The target is an ArsR family transcriptional regulator from an unclassified Halogeometricum.

Target sequence: MSMATDIAIATDKDHADILADVVGHPAGAPTVEELDYMCPNFDAEEIRRHLSTLQRAGIVQISELESVSSPSGSPTQFVKLTNDARERLNAEGLFPQEAWQRQYTAVEKPPRIKELEALPRPQS

Starting minibinder: LPEEGLRMLREFLRSKGVDTEGTDEFFQSLVRMPHEEVYRRIKERFSHLSQKKVNKIFSKFMRLVYLFVNNQ

Folding the sequences together gives this model.
Amino acid sequence: MSMATDIAIATDKDHADILADVVGHPAGAPTVEELDYMCPNFDAEEIRRHLSTLQRAGIVQISELESVSSPSGSPTQFVKLTNDARERLNAEGLFPQEAWQRQYTAVEKPPRIKELEALPRPQS
Amino acid sequence: LPEEGLRMLREFLRSKGVDTEGTDEFFQSLVRMPHEEVYRRIKERFSHLSQKKVNKIFSKFMRLVYLFVNNQ
């Protein structure tokens, strides 16, 4: 697929909301529940659908750490930009990490979000 | 915020069942304030709403400021 298409997909209104929260996460690799807490327009199901589109486009990747499990016992899934997407978006000046991390830092976190923040992260 | 940004914010608030009377003036007063002060004022203004809804209002406002006030 054309790499120029990645910019168009990443800047789509709905995808940009999700990507802002991905880059704003302190570890750059939120879980879907952390995204749902921050993302203004979507519930978790809508977020998963958009993430599937972004993953197929090569913009995000979903990683698991087998040492980190959900309450159901399945591995916890973490969302991060692919290295290609990070390089392409940085080259265009899109989704600057500092701006979105400042927004994330300003928000009060309930105990559940603080528990999720304590999870080990892929490539952190 | 330009009128388009305020319109988008009103539509977002209405979609969450939030009354929009007086919100244009309120949010315009927050433009260019530090993030922590913006969050505090939104939390106070919408103290009758859940913390999750307050946080989503804050996030939406900050995104609109990024889009319309701060260039990419």

All structures and outcomes here come from computational predictions, not measurements.

## Positions 66 and 72

Would dropping Y66L+Q72F from the panel mean missing a better binder? No, predicted binding is about the same. These substitutions sit in the binder's fourth helix and its tail, and the model cannot place the binder reliably with or without them. The starting design remains our template, the best sequence so far.

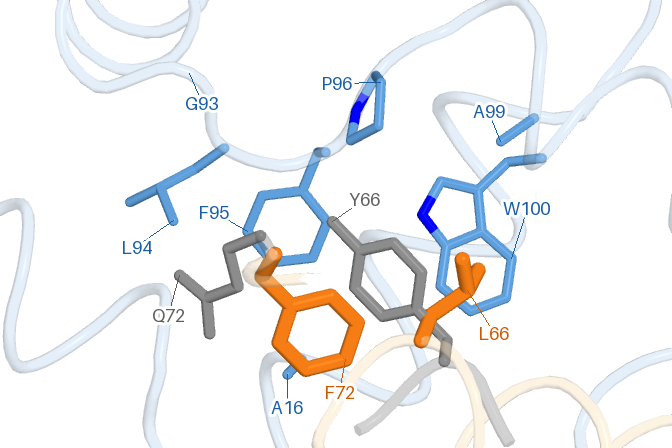
Y66L+Q72F near target F95, P96 and W100, with old side chains in gray, new ones in orange and target residues in blue, as in all the close-ups. Only one of the repeated predictions is pictured each time, with dashes for its possible hydrogen bonds; some don't hold up in repeat predictions, and the text doesn't count them.

## Position 59

What does S59A do to binding? Nothing notable, by prediction. Removing this hydroxyl from helix 4 leaves the binder's placement uncertain, and the template stays.

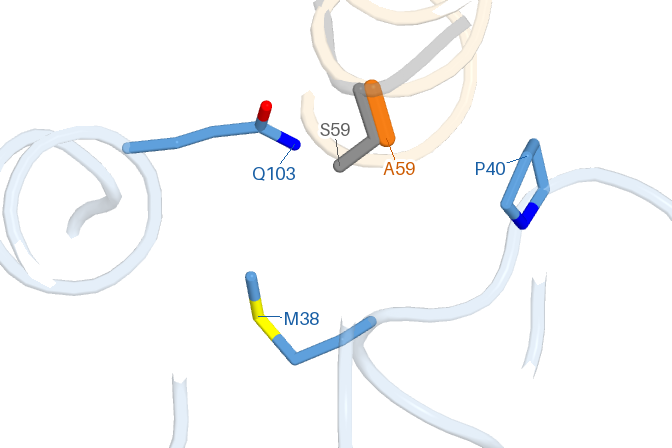
S59A with target M38, P40 and Q103.

## Positions 59 and 63

Would you expect S59V+R63K to help the binder engage the target? Yes, it is predicted to help, and a well-defined complex appears. V59 rests against target P40 and Q103. One turn along helix 4, K63 forms a salt bridge with target D21, hydrogen-bonds to the backbone of D17, and lies against D17 and W100.

A nonpolar side chain beside proline and a positive charge beside aspartate both make chemical sense, though we cannot divide the credit. This mutant becomes the template.

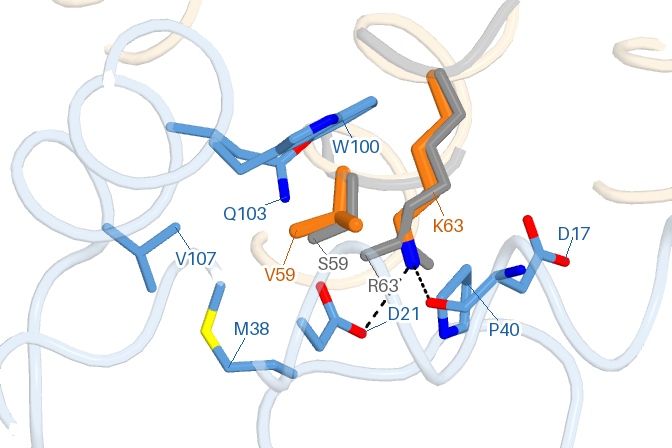
S59V+R63K with target D17, D21, P40, W100 and Q103.

## Positions 56 and 63

If the template acquired K56R+K63M, which way would binding move? Downward, the model suggests, and the pose becomes uncertain. In the template, K56 on helix 4 hydrogen-bonds to the backbone of target D36 and C39. Arginine keeps its charge but changes its shape, while methionine at 63 cannot form the salt bridge to target D21. Either could hurt.

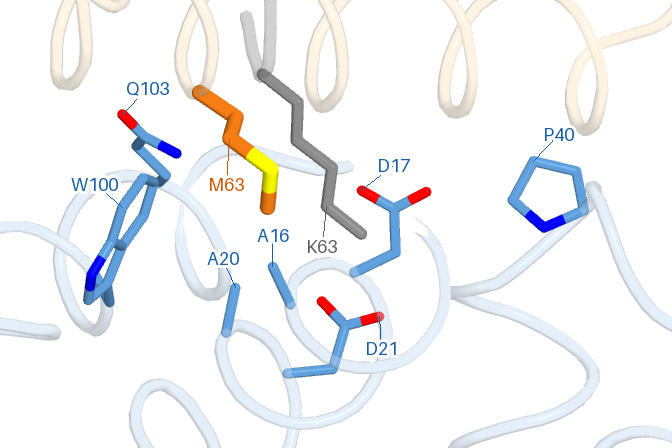
K63M with target D17, D21 and W100.

## Positions 39 and 66

Is Y39E+Y66G worth making? Not for binding, where little change is expected. Y39, on binder helix 3, gives up its contact with target V107 and E108, and glutamate finds no lasting partner. Y66 had leaned on target P96 and W100, whereas glycine only grazes R102 and A106.

The binder also shifts, bringing its H35 and F58 against target E108. New contacts may offset the lost ones. The template stays.

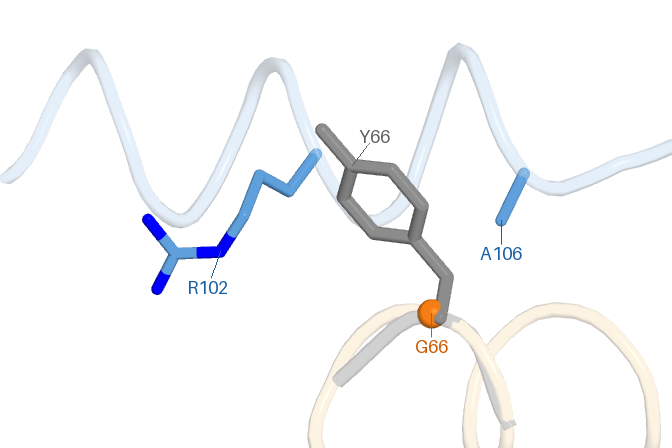
Y66G with target R102 and A106, the old binder superimposed on the new pose.

## Positions 62 and 63

Would skipping M62L+K63R cost us a better binder? No, predicted binding declines, and the complex is no longer well defined. M62, on helix 4, only brushes target Q103, while K63 is closely engaged with D17 and D21. Arginine preserves the charge, so the geometry of lysine may matter, though the leucine could also be responsible.

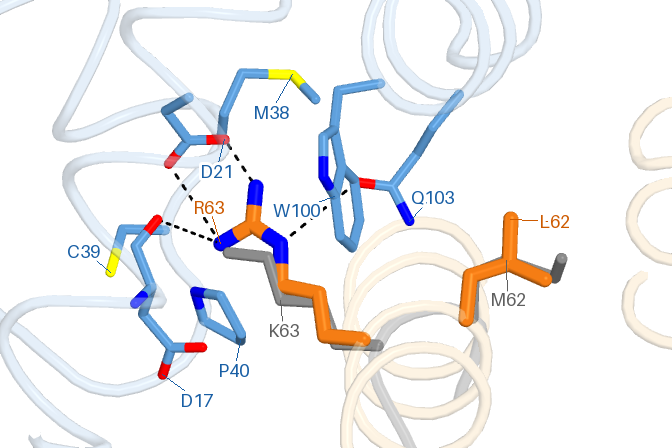
M62L+K63R with target D17, D21 and Q103.

## Positions 51 and 59

How does Q51L+V59I affect binding? It holds steady in the prediction. On helix 4, L51 settles against target E108, which glutamine hardly reached. I59 keeps valine's contacts with target P40 and Q103 and adds M38 and V107, while binder K43 loses touch with E108. There seems to be room for a larger side chain at 59, but the pair brings no clear gain and is not kept.

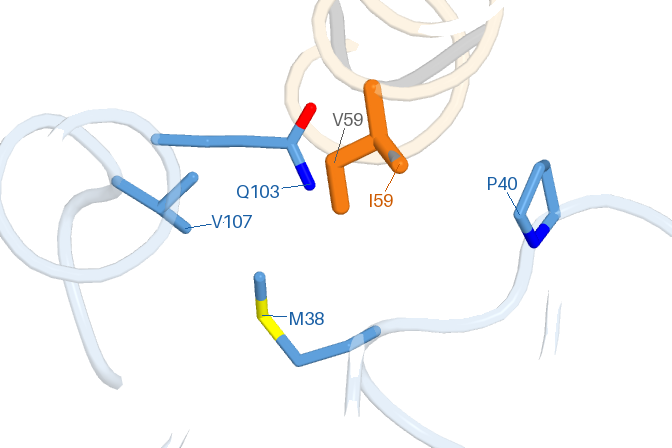
V59I with target M38, P40, Q103 and V107.

## Positions 8 and 66

Should M8Q+Y66W help the binder engage? No, modelled engagement seems unaffected. Position 8, on helix 1, only skims target K13 with either side chain. Tryptophan at 66 covers target P96 and W100 as tyrosine did, so one aromatic ring appears to stand in for the other. The template is unchanged.

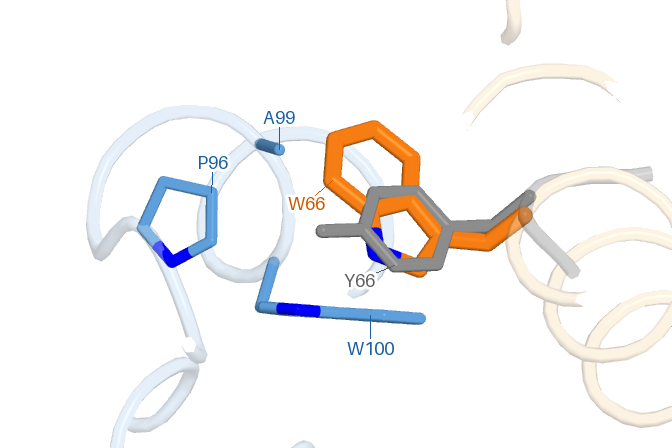
Y66W with target P96, A99 and W100.

## Positions 16 and 60

Suppose the template gains K16E+K60R: where does binding go? Most likely down, according to the model, which loses its reliable pose. Binder K16, on helix 1, lies at the fringe of target P40. K60, on helix 4, rests on that proline and hydrogen-bonds to N41. A charge reversal near an acidic surface or a poorly fitting arginine could explain the decline.

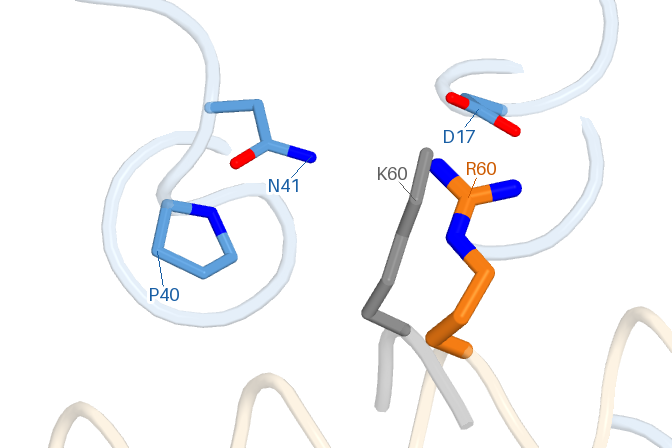
K60R with target D17, P40 and N41.

## Positions 56 and 63 again

Is K56I+K63L worth a try? Probably not: predicted binding falls sharply, with no dependable pose. Both lysines donate hydrogen bonds to the target backbone, and K63 also pairs with target D21. Isoleucine and leucine side chains can do neither job, which plausibly explains the loss.

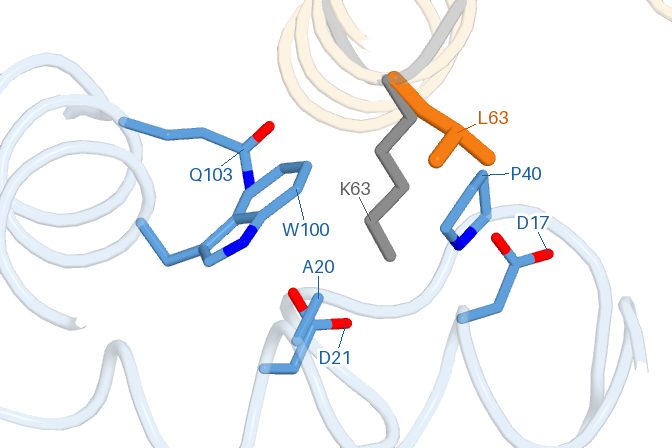
K63L with target D17, D21 and W100, the mutant superimposed on the template's pose.

## Positions 52 and 63

Would leaving out K52S+K63E mean overlooking a better binder? No, it is predicted to bind far worse, and its placement is uncertain. Serine cannot reproduce the salt bridge from K52, on helix 4, to target D36. Glutamate at 63 would face target D17 and D21 with a like charge, probably turning attraction into repulsion.

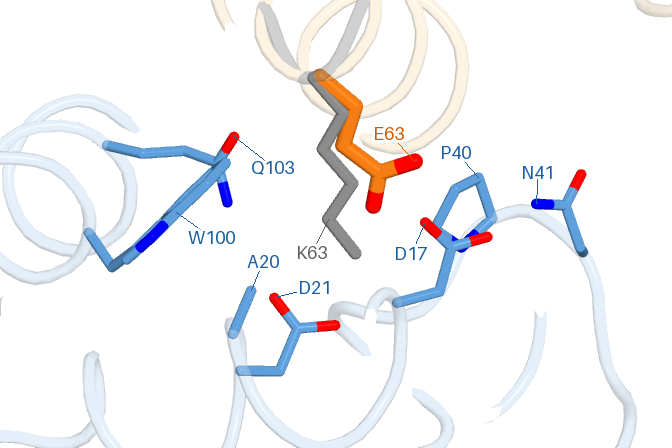
K63E with target D17, D21 and N41, the mutant superimposed on the template's pose.

## Positions 51 and 63

What does Q51H+K63I do to binding? It greatly weakens it in the model, and no clear pose survives. Binder Q51 has only glancing contact with the target, so losing the lysine beside target D21 is the likelier cause, although histidine is not tested alone.

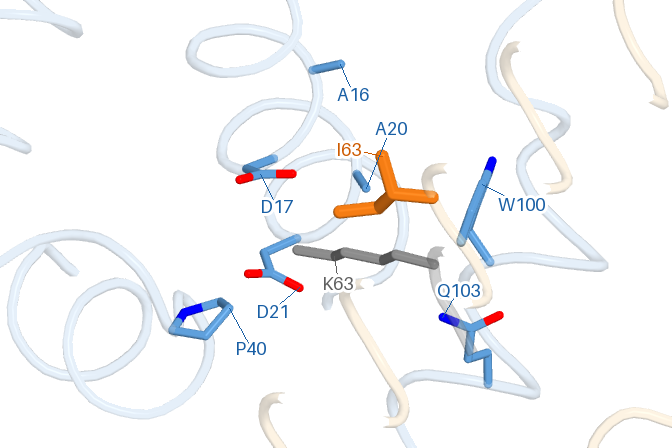
K63I with target D17, D21 and W100.

## Positions 12 and 60

Would you expect F12A+K60E to improve engagement? No, it is predicted to hinder it severely, leaving the binder without a settled position. F12 on helix 1 and K60 on helix 4 both press against target P40. Alanine removes the aromatic ring, and glutamate replaces a hydrogen-bond donor to target N41 with a negative charge. Both changes may undermine the hold on this loop.

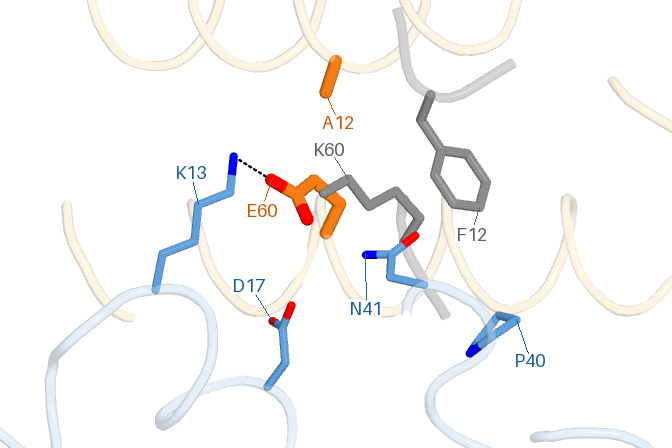
F12A+K60E with target K13, D17, P40 and N41.

## Position 58

If the template picked up F58K, which way would binding move? Upward by a large margin, the model predicts. Phenylalanine on helix 4 had rested on target A106 and V107. Lysine instead hydrogen-bonds to target Y37 and forms a salt bridge with E108.

The pose shifts too. Binder K56 gains a salt bridge to target D36, K16 reaches the backbone of N41, and H35 moves from R102 and Q103 to E108. This single substitution earns the credit, probably through both its own polar contacts and the repositioning. It joins the template.

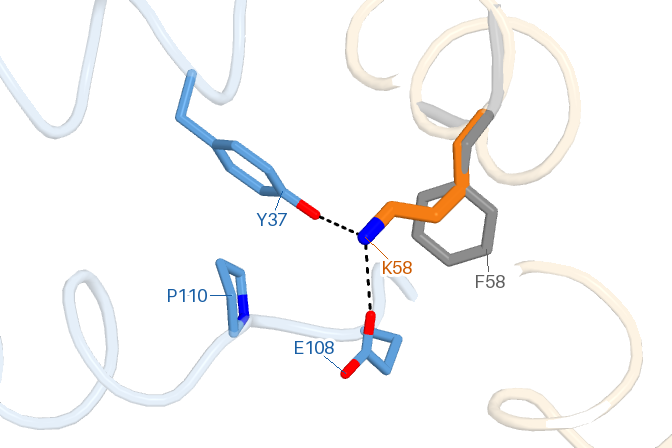
F58K with target Y37, E108 and P110, the old binder superimposed on the new pose.

## Position 60

Is K60I worth adopting? Probably not, as binding is predicted to fall. Isoleucine still touches target P40, so that contact alone does not explain the result. Nearby, binder K16 loses a hydrogen bond to the P40 backbone, while F12 gains contact with N41. Lysine's charge or flexibility may suit this loop better.

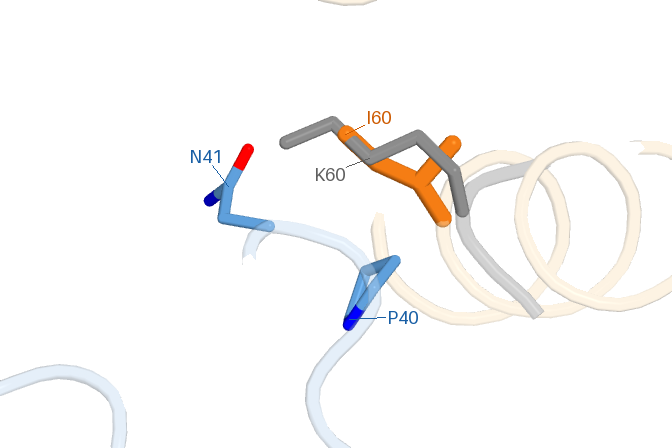
K60I with target P40 and N41.

## Positions 60 and 63

Would dropping K60V+K63M lose us a better binder? No, expected binding drops steeply and the pose becomes unreliable. In the current template, K63 still pairs with target D21, but now hydrogen-bonds to the M38 backbone and lies along M38, Q103 and V107. Methionine might mimic that packing, but not the charged tip. Valine also removes the lysine beside target P40, so both substitutions may contribute.

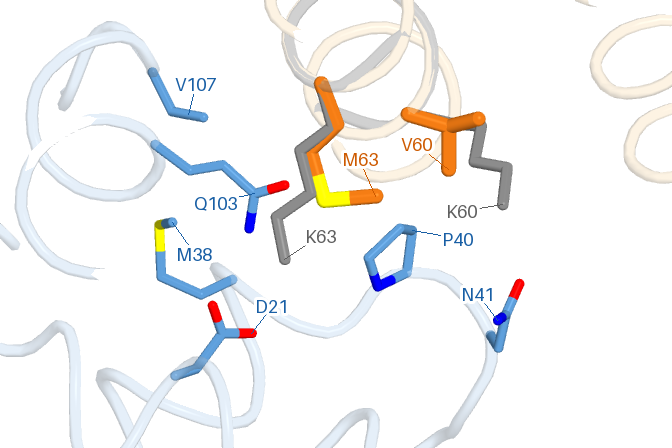
K60V+K63M with target D21, M38, P40 and V107, the mutant superimposed on the template's pose.

## Positions 59 and 66

What happens to binding with V59M+Y66D? It is predicted to weaken greatly. M59 touches the same target residues as valine: Y37, M38, P40 and V107. Y66, however, now lies across target R102, Q103 and A106, and aspartate scarcely reaches that patch. Binder M62 also loses contact with target V107 and E108.

Losing the ring is a tempting explanation, but glycine was tolerated at 66 in an earlier mutant. The newer pose, the added negative charge or the bulkier methionine could each matter.

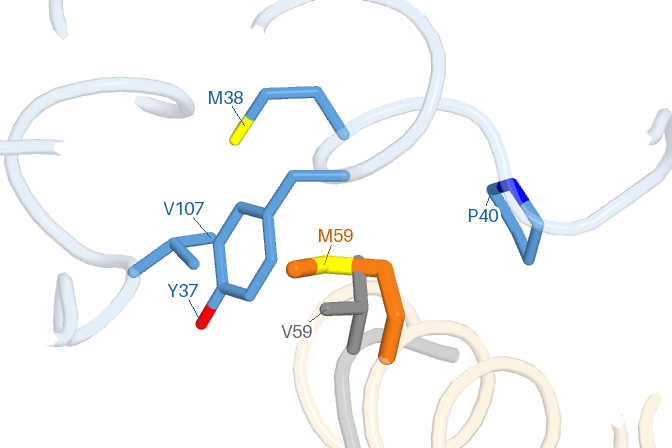
V59M with target Y37, M38, P40 and V107.

## Positions 55 and 67

Should N55S+L67K help the binder engage the target? Yes, the prediction improves, and both substitutions enter the template. The contacts on helix 4 offer little explanation. Neither original residue has a lasting target partner, S55 only grazes target Y37, and K67 makes no consistent contact.

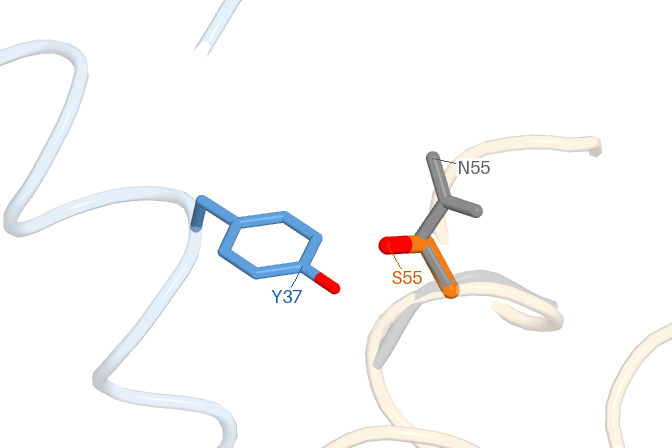
N55S with target Y37.

## What the target wants

The best design overall carries N55S+F58K+S59V+R63K+L67K. It has a confidently modelled interface and is predicted to bind far better than the start.

Final sequence: LPEEGLRMLREFLRSKGVDTEGTDEFFQSLVRMPHEEVYRRIKERFSHLSQKKVSKIKVKFMKLVYKFVNNQ

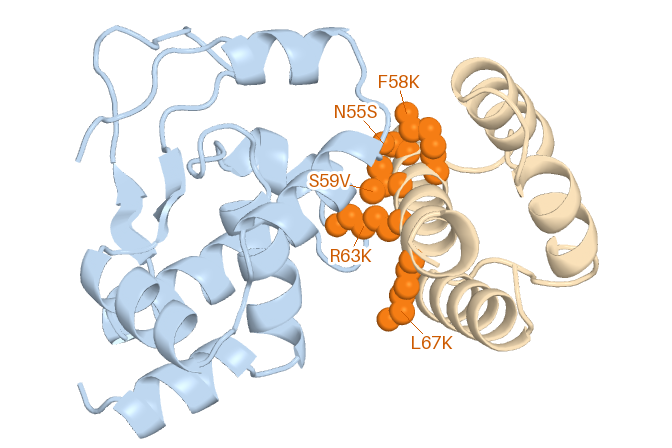
The final complex, with the target in pale blue, the binder in pale orange and side chains that differ from the start as orange spheres.

The predictions favor a lysine-rich face on binder helix 4, matched to the target's acidic residues and exposed backbone. K52 and K56 pair with target D36, K58 with E108 and Y37, and K63 with D21. K56 and K63 also hydrogen-bond to the backbone in and around target D36–F42, as does K16 from helix 1. The clearest evidence is for lysine over phenylalanine at 58 and over isoleucine at 60, since those substitutions are tested alone.

Among these charges, the models favor a compact nonpolar side chain at binder 59, against target Y37, M38, P40 and V107. Binder F12 and K60 flank target P40, M62 and H35 meet E108, and Y66 covers R102, Q103 and A106.

The predictions argue against nonpolar or acidic replacements for the interface lysines, and even arginine is a doubtful substitute. Every mutant that replaces K63 fares worse, though always alongside another substitution. Aspartate at 66 combined with methionine at 59 is also best avoided.